Side-chain swaps in a minibinder for NimA

The target is the nitroimidazole reductase NimA from Streptomyces, of the pyridoxamine 5'-phosphate oxidase superfamily.

Target sequence: MYRNDGFRELERQECLRLLAKVPVGRIVHTRQALPAVLPVNFCLDADGAVLLRTAATSELVRAIDGTVVALEADEVDAATHSGWSVVVTGSATIVTDPAEHERLVRTGPRSWAPSPRDVFIRIEPELVTGRELVGGRSMYGLDLSS

Starting binder, the first baseline: MKRLLRAFRDQARRYTPEELERALSYARRLVSPEQFERLVRKFAEAGFSDEDSLRSAALVAVLLGPEGAEDFL

The two are predicted to dock like this:
């Protein structure tokens, strides 16, 4: 199948495997009908859901509970001009169950600035899309590597 | 996918008319009229009302942009 932008589309399982390799992504959401983006720590739960950890006072917490969001993560190698990007789109909910919260403190995303007031947010992976940047392209359009 | 469509609908229902008009304005600048019509149709074909379909399509366009909207479609 031809790729129209030089990227290779990735299957869901590969996307999930790639997401597990990085601890930081960008959460995309809407705030008063405007796009908003910020970096977040995340990881995958055993069932494939995306888990975020953030401060309870964060504007993010107020903005995204019960909304559809997108989490983007990527890894790019500047030396080889290769890498990948994955986007998970789904509903975000705040974890309120105390037993689940305690579990996530032990096993969830690492925080680079932990606080006892941290909040966990769960994103269901309703739509998962990914692309791989294929390195090694010839700038003259002649690909002799076949 | 039906669960994701309902999630967008439920979110859109919580916005004020002013917020929704802003979302529609942005959506029309972010995606082509043809792509926007396809977004609206995706919701309508899943059984949503005309109003819910329009508002939900606007949120998809604002959240995901034209490339992400194409993946959604």
């Amino acid at each position: 199948m031809y790729r129209n932008d030089g990227f290779r589309e990735l299957e869901r399982q590969e996307c999930l495997r790639l997401l597990a390799k990085v601890p930081v992504g960008r959460i995309v959401h809407t705030r008063q009908a405007l796009p908003a983006v910020l970096p977040v720590n995340f990881c995958l739960d055993a069932d494939g859901a995306v888990l975020l950890r953030t401060a309870a006072t964060s504007e993010l917490v107020r903005a995204i509970d019960g909304t559809v969001v997108a989490l983007e993560a990527d890894e790019v190698d500047a030396a080889t001009h290769s890498g990948w990007s994955v986007v998970v789109t789904g509903s975000a909910t705040i974890v309120t169950d105390p037993a689940e919260h305690e579990r996530l403190v032990r096993t969830g995303p690492r925080s680079w600035a932990p606080s006892p007031r941290d909040v966990f947010i769960r994103i269901e992976p309703e739509l998962v899309t990914g692309r791989e940047l294929v390195g090694g392209r010839s700038m003259y359009g002649l690909d002799l590597s076949s | 996918m039906k669960r994701l469509l309902r999630a967008f609908r439920d979110q859109a229902r919580r916005y004020t008319p002013e917020e929704l008009e802003r979302a529609l304005s942005y959506a029309r600048r972010l995606v082509s009229p043809e792509q926007f019509e396809r977004l609206v149709r995706k919701f309508a074909e899943a059984g949503f009302s005309d109003e819910d379909s329009l508002r939900s399509a606007a949120l998809v366009a604002v959240l995901l942009g034209p490339e992400g909207a194409e993946d959604f479609l």

Every structure here is a computed model of target and binder together, and every binding outcome is a prediction drawn from those models, not a measurement.

What does the swap Ala69Ser do in the binder's fifth helix?

Prediction: Binding is essentially unchanged, so the baseline stays. Neither side chain keeps steady contact with the target. Elsewhere, binder Arg14 gains a hydrogen bond to the backbone of target Asp65, with no evident benefit.

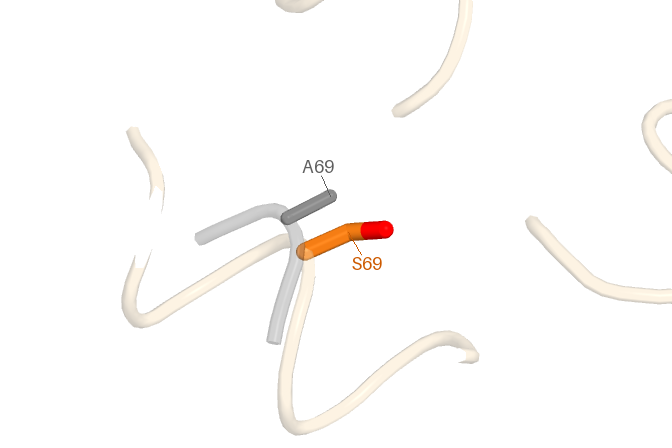
Ala69Ser, with no target residue near enough to draw; close-ups show the old side chain in gray, the new in orange and target residues in blue. Each close-up shows one of several predicted models, with close polar atoms joined by dashes; the discussion ignores those that don't recur across predictions.

How does Leu4Tyr + Ala7Gln fare in the first helix?

Prediction: This candidate is predicted to diminish binding. Leu4 rests against target Val68, Thr89 and Glu126, while tyrosine keeps only Glu126. Gln7 adds a hydrogen bond to target Ser91, which alanine only grazes, but binder Arg14, Tyr15 and Asp71 lose polar contacts. The ring may fit leucine's place poorly, though either swap could be responsible.

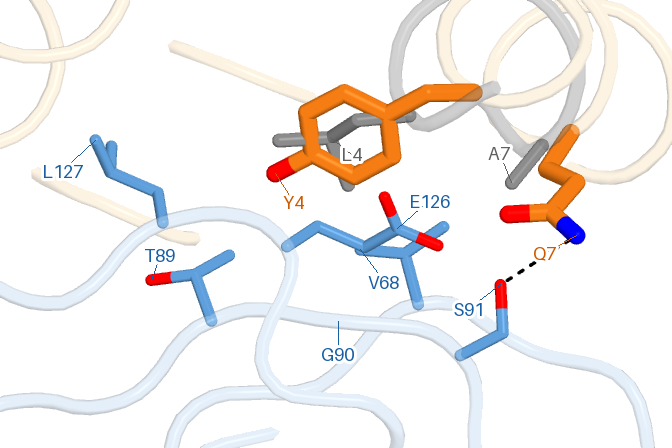
Leu4Tyr + Ala7Gln, with target Val68, Thr89, Ser91 and Glu126.

What happens with Arg14Lys, further along that helix?

Prediction: Binding holds about level, and the baseline stays. Arginine hydrogen-bonds to the backbone of target Gly66, whereas the shorter lysine only brushes Asp65 and Gly66. Binder Arg22 also loses its bond to the backbone of target Gln32. Both bonds seem dispensable here.

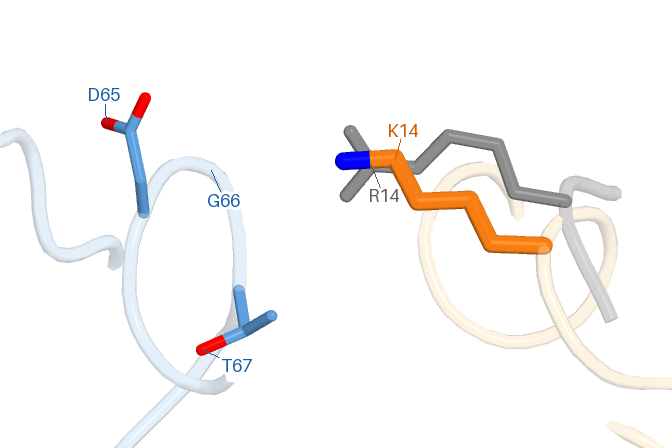
Arg14Lys, with target Asp65, Gly66 and Thr67.

What comes of Leu4Asn?

Prediction: The swap is predicted to diminish binding sharply. Asparagine leaves target Val68 and Thr89 and scarcely reaches Glu126, and binder Arg14, Tyr15 and Asp71 again lose polar contacts. Together with the tyrosine candidate, this suggests that the spot on the target's strands suits a branched, nonpolar side chain.

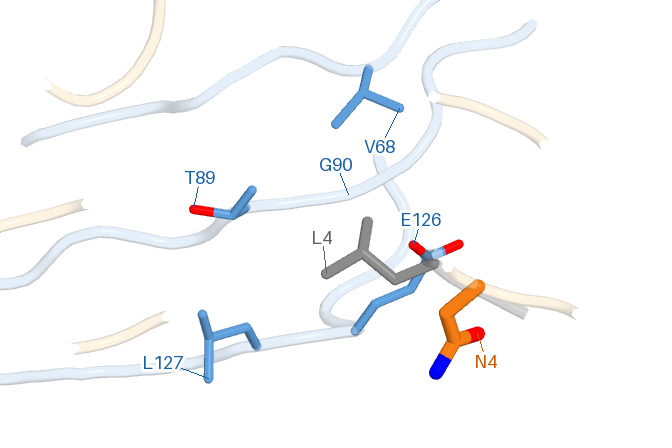
Leu4Asn, with target Val68, Thr89 and Glu126.

How does Gln11Ser + Arg22Lys, spanning the first two helices, compare?

Prediction: Binding is much the same, and neither swap is kept. Serine retains glutamine's contact with target Thr67 and its hydrogen bond to the Val68 backbone, but drops the bond to Thr30. Lysine gives up arginine's hold on target Gln32 and Leu34. New contacts, including binder Leu4 with target Leu127 and binder Phe8 with target Thr89, may compensate.

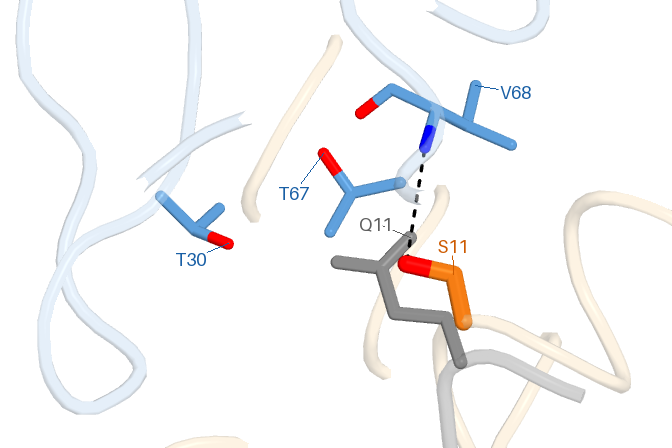
Gln11Ser, with target Thr30, Thr67 and Val68.

What does Tyr26Phe do in the second helix?

Prediction: It is predicted to boost binding greatly, and this candidate becomes the baseline. Tyrosine lies against target Leu34, while phenylalanine reaches both Leu34 and Pro35. Removing the hydroxyl plausibly lets the ring settle onto this nonpolar patch. Elsewhere, binder Glu19 meets target Ala33 and binder Asp71 forms a salt bridge with target Arg3, although binder Leu4 and Tyr15 lose contacts with target Thr89 and Thr30, respectively.

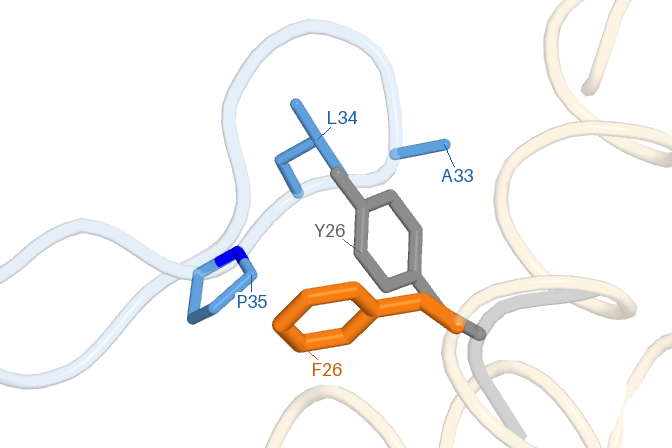
Tyr26Phe, with target Ala33, Leu34 and Pro35.

What follows from Phe26Leu + Leu59Met?

Prediction: The pair is predicted to diminish binding. Leu26 keeps target Leu34 but loses Pro35, and Met59, in the fourth helix, lacks even leucine's faint contact with target Thr30. Leucine may be too small to span the patch that phenylalanine covers, but the swaps cannot be judged separately.

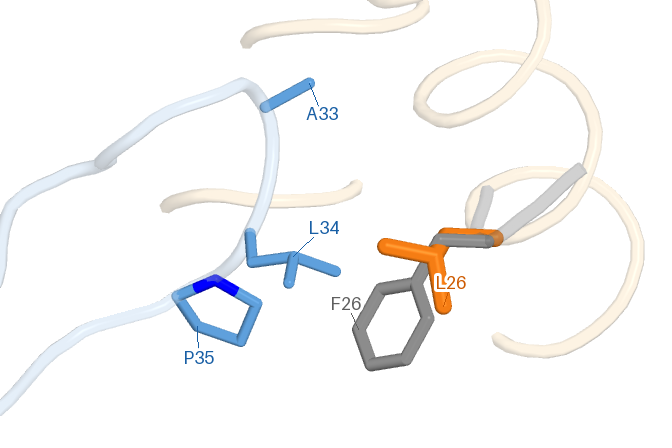
Phe26Leu, with target Ala33, Leu34 and Pro35.

How does Ala69Ser fare on the current baseline?

Prediction: This time it is predicted to diminish binding steeply. Neither residue holds steady contact with the target, though binder Asp71 loses its salt bridge to target Arg3. The contacts do not readily explain why a previously neutral swap now costs so much.

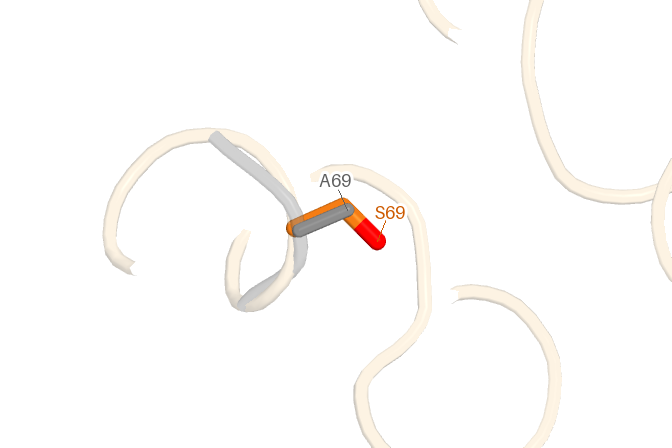
Ala69Ser, with no target residue close enough to show.

What about Tyr15Arg, in the loop after the first helix?

Prediction: A large drop in binding is expected. Tyrosine now leans on target Ala33, whereas arginine only skims Thr67. Binder Glu19 also loses Ala33, and Asp71 loses its bridge to target Arg3. A flexible, charged side chain is probably a poor substitute for a ring beside this small nonpolar residue.

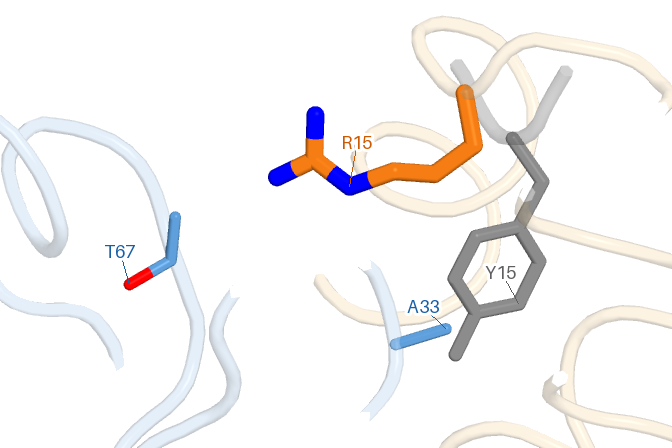
Tyr15Arg, with target Ala33 and Thr67.

What does Glu70Leu + Phe72Asp do in the fifth helix?

Prediction: This candidate is predicted to diminish binding. Position 70 has no steady target contact either way. Asp72 keeps phenylalanine's contact with target Leu127 and adds Thr129, but brings a negative charge near target Glu9. Binder Asp71 also loses target Arg3 and Thr129. Repulsion and the loss of a nonpolar ring may both contribute.

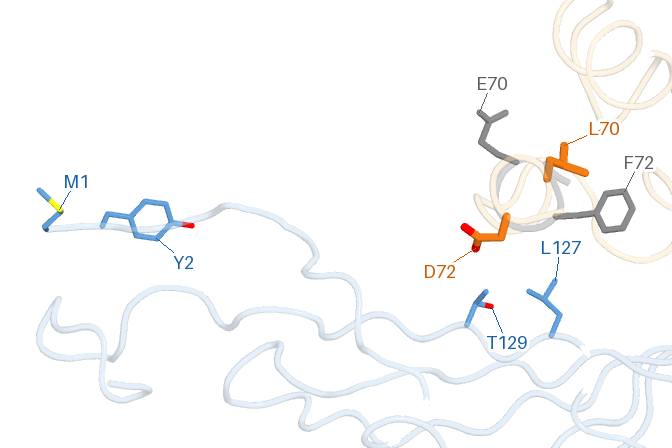
Phe72Asp + Glu70Leu, with target Met1, Tyr2, Leu127 and Thr129.

How does Val62Ile + Phe72Ile turn out?

Prediction: The two swaps are predicted to diminish binding. In the fourth helix, Val62 sits against target Leu34 and Pro35, while the larger isoleucine meets Thr30 and Ala33 instead. Ile72 hardly reaches target Leu127, where phenylalanine rests. Either loss could matter, and a new hydrogen bond from binder Asp71 to target Thr129 does not make up the difference.

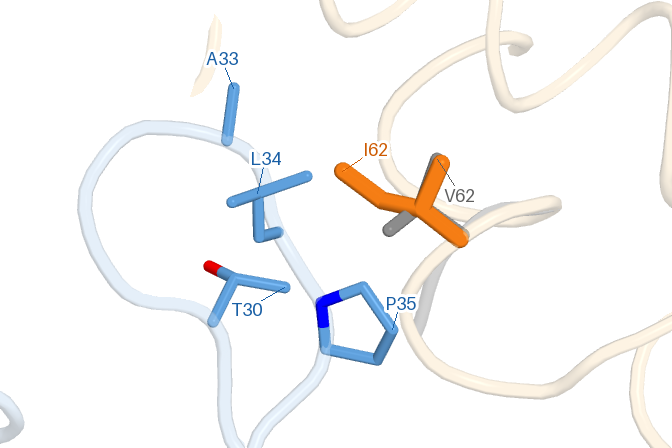
Val62Ile, with target Thr30, Ala33, Leu34 and Pro35.

What is the effect of Asp71Gly?

Prediction: It is predicted to diminish binding markedly. Aspartate, although near the like-charged target Glu9, forms a salt bridge with target Arg3 and contacts Thr129. Glycine only grazes Leu127 and Thr129. Binder Tyr15 gains contacts on target Thr30 and Gln32, while binder Glu19 and Arg22 lose contacts nearby. The missing charge is a likely cause, and glycine may also loosen the helix.

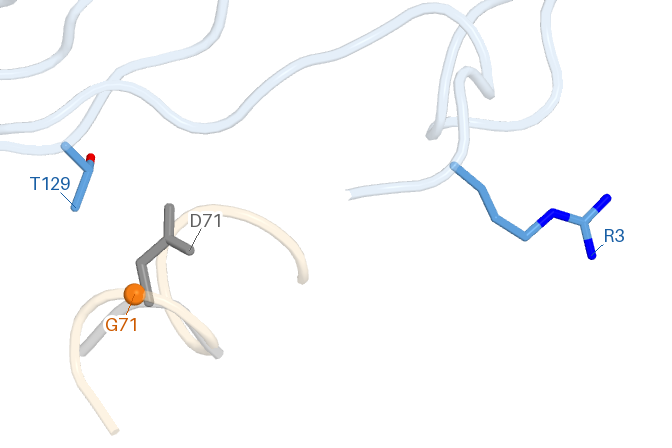
Asp71Gly, with target Arg3 and Thr129.

What happens with Leu30Ala + Glu67Gln, in the second and fifth helices?

Prediction: The pair is predicted to boost binding and becomes the baseline. Position 30 has no steady target contact before or after. Gln67 settles against target Arg131, which glutamate only brushes, and binder Leu64 gains target Thr89, although Asp71 loses its bridge to target Arg3. A closer fit may explain the gain, but neither swap can be credited alone.

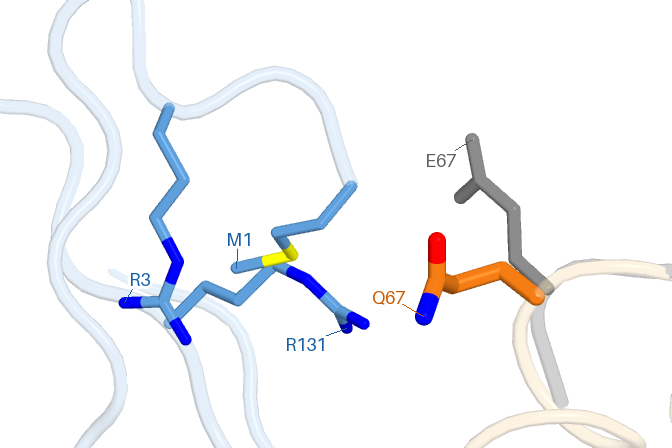
Glu67Gln, with target Met1, Arg3 and Arg131.

How does Gln11Ser + Arg22Ala compare?

Prediction: The candidate is predicted to diminish binding severely. Serine preserves glutamine's contacts with target Thr67 and Val68. Alanine loses arginine's bond to the target's Gln32 backbone and only just reaches Leu34. Binder Leu4 and Leu63 also lose target Val68 and Thr30, respectively. Since Ser11 was tolerated alongside Lys22, position 22 may need a long side chain, though that comparison spans different baselines.

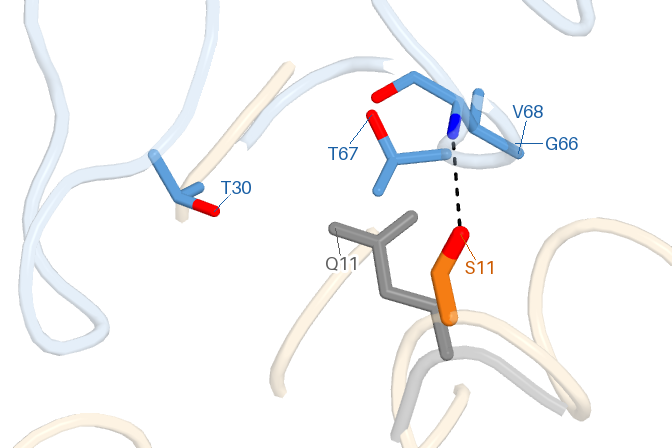
Gln11Ser, with target Thr30, Gly66, Thr67 and Val68.

What does Ala7Ser + Phe8Trp do in the first helix?

Prediction: Modeled binding falls a long way. Ser7 hydrogen-bonds to target Ser91, which alanine only skims, and Trp8 adds target Thr89 to phenylalanine's contact with Val68. However, binder Leu64 loses Thr89, and Arg14 loses its bond to target Gly66. The bulkier ring may crowd its neighbors, though the serine could also contribute.

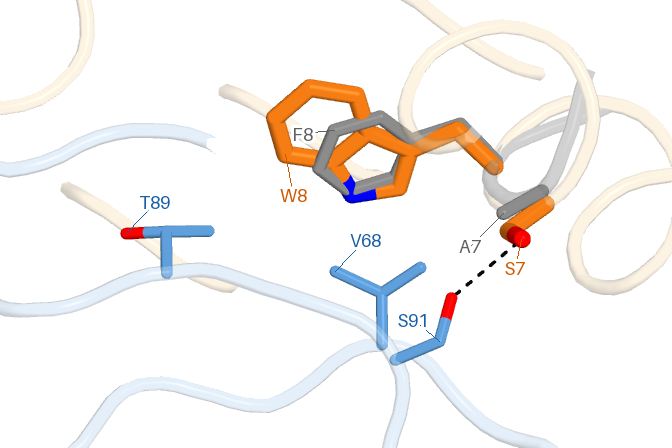
Phe8Trp + Ala7Ser, with target Val68, Thr89 and Ser91.

What comes of Gln11Trp?

Prediction: The swap is predicted to diminish binding. Tryptophan lies across target Thr30, Thr67 and Val68, but lacks the hydrogen bond to the Val68 backbone that both glutamine and serine make. Binder Leu63 also loses Thr30. A modest polar side chain seems to suit this strand better than a large ring.

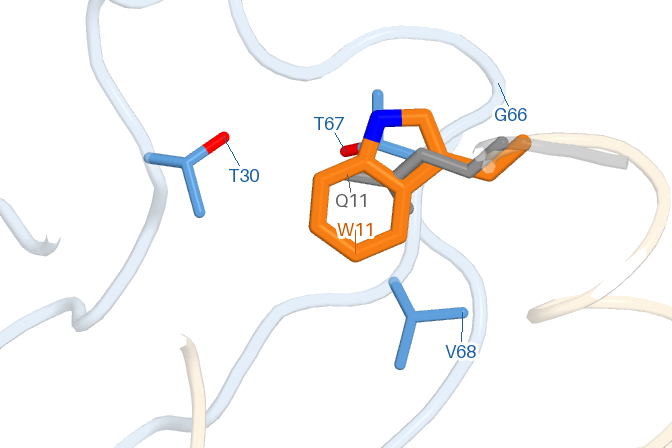
Gln11Trp, with target Thr30, Gly66, Thr67 and Val68.

Which design comes out best?

The best carries Tyr26Phe + Leu30Ala + Glu67Gln. It is predicted to bind far better than the starting binder, and its interface is modeled with confidence.

Final sequence: MKRLLRAFRDQARRYTPEELERALSFARRAVSPEQFERLVRKFAEAGFSDEDSLRSAALVAVLLGPQGAEDFL

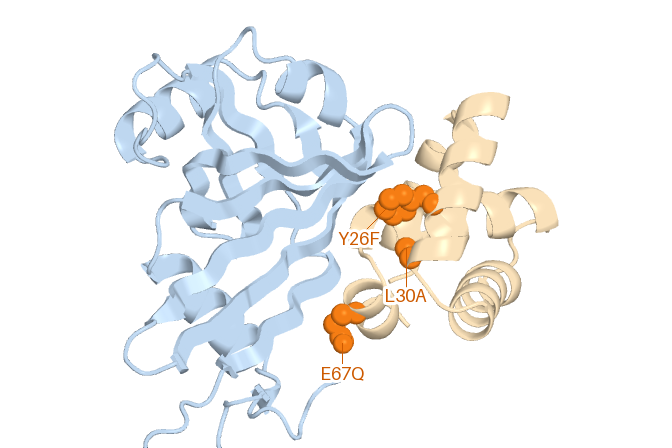
The whole final complex, with the target pale blue, the binder pale orange and the side chains that differ from the start as orange spheres.

What does this target want from a binder?

The predictions favor closely fitting nonpolar side chains on its strands. Binder Phe26 and Val62 cover target Leu34 and Pro35, and phenylalanine in place of tyrosine gives the clearest gain. Binder Leu4 and Phe8 rest on target Val68, and Phe72 on target Leu127. Binder Leu63, never swapped, spans target Val28 to Thr30 as well as Val68 and Val69.

Around these, the models favor a ring at binder position 15 beside target Ala33, a side chain at 11 that can hydrogen-bond to the target's Val68 backbone, and probably a long residue at 22. They also favor Asp71, which in the final design engages target Thr129 and Arg131, and Gln67 in combination with Ala30.

The predictions argue against asparagine at binder position 4, tryptophan at 11, arginine at 15, glycine at 71 and, once Phe26 is present, serine at 69. Evidence from paired swaps also cautions against extra bulk at 4, 8 or 62 and a negative charge at 72. An added hydrogen bond to target Ser91 brings no net predicted gain in either candidate that makes it.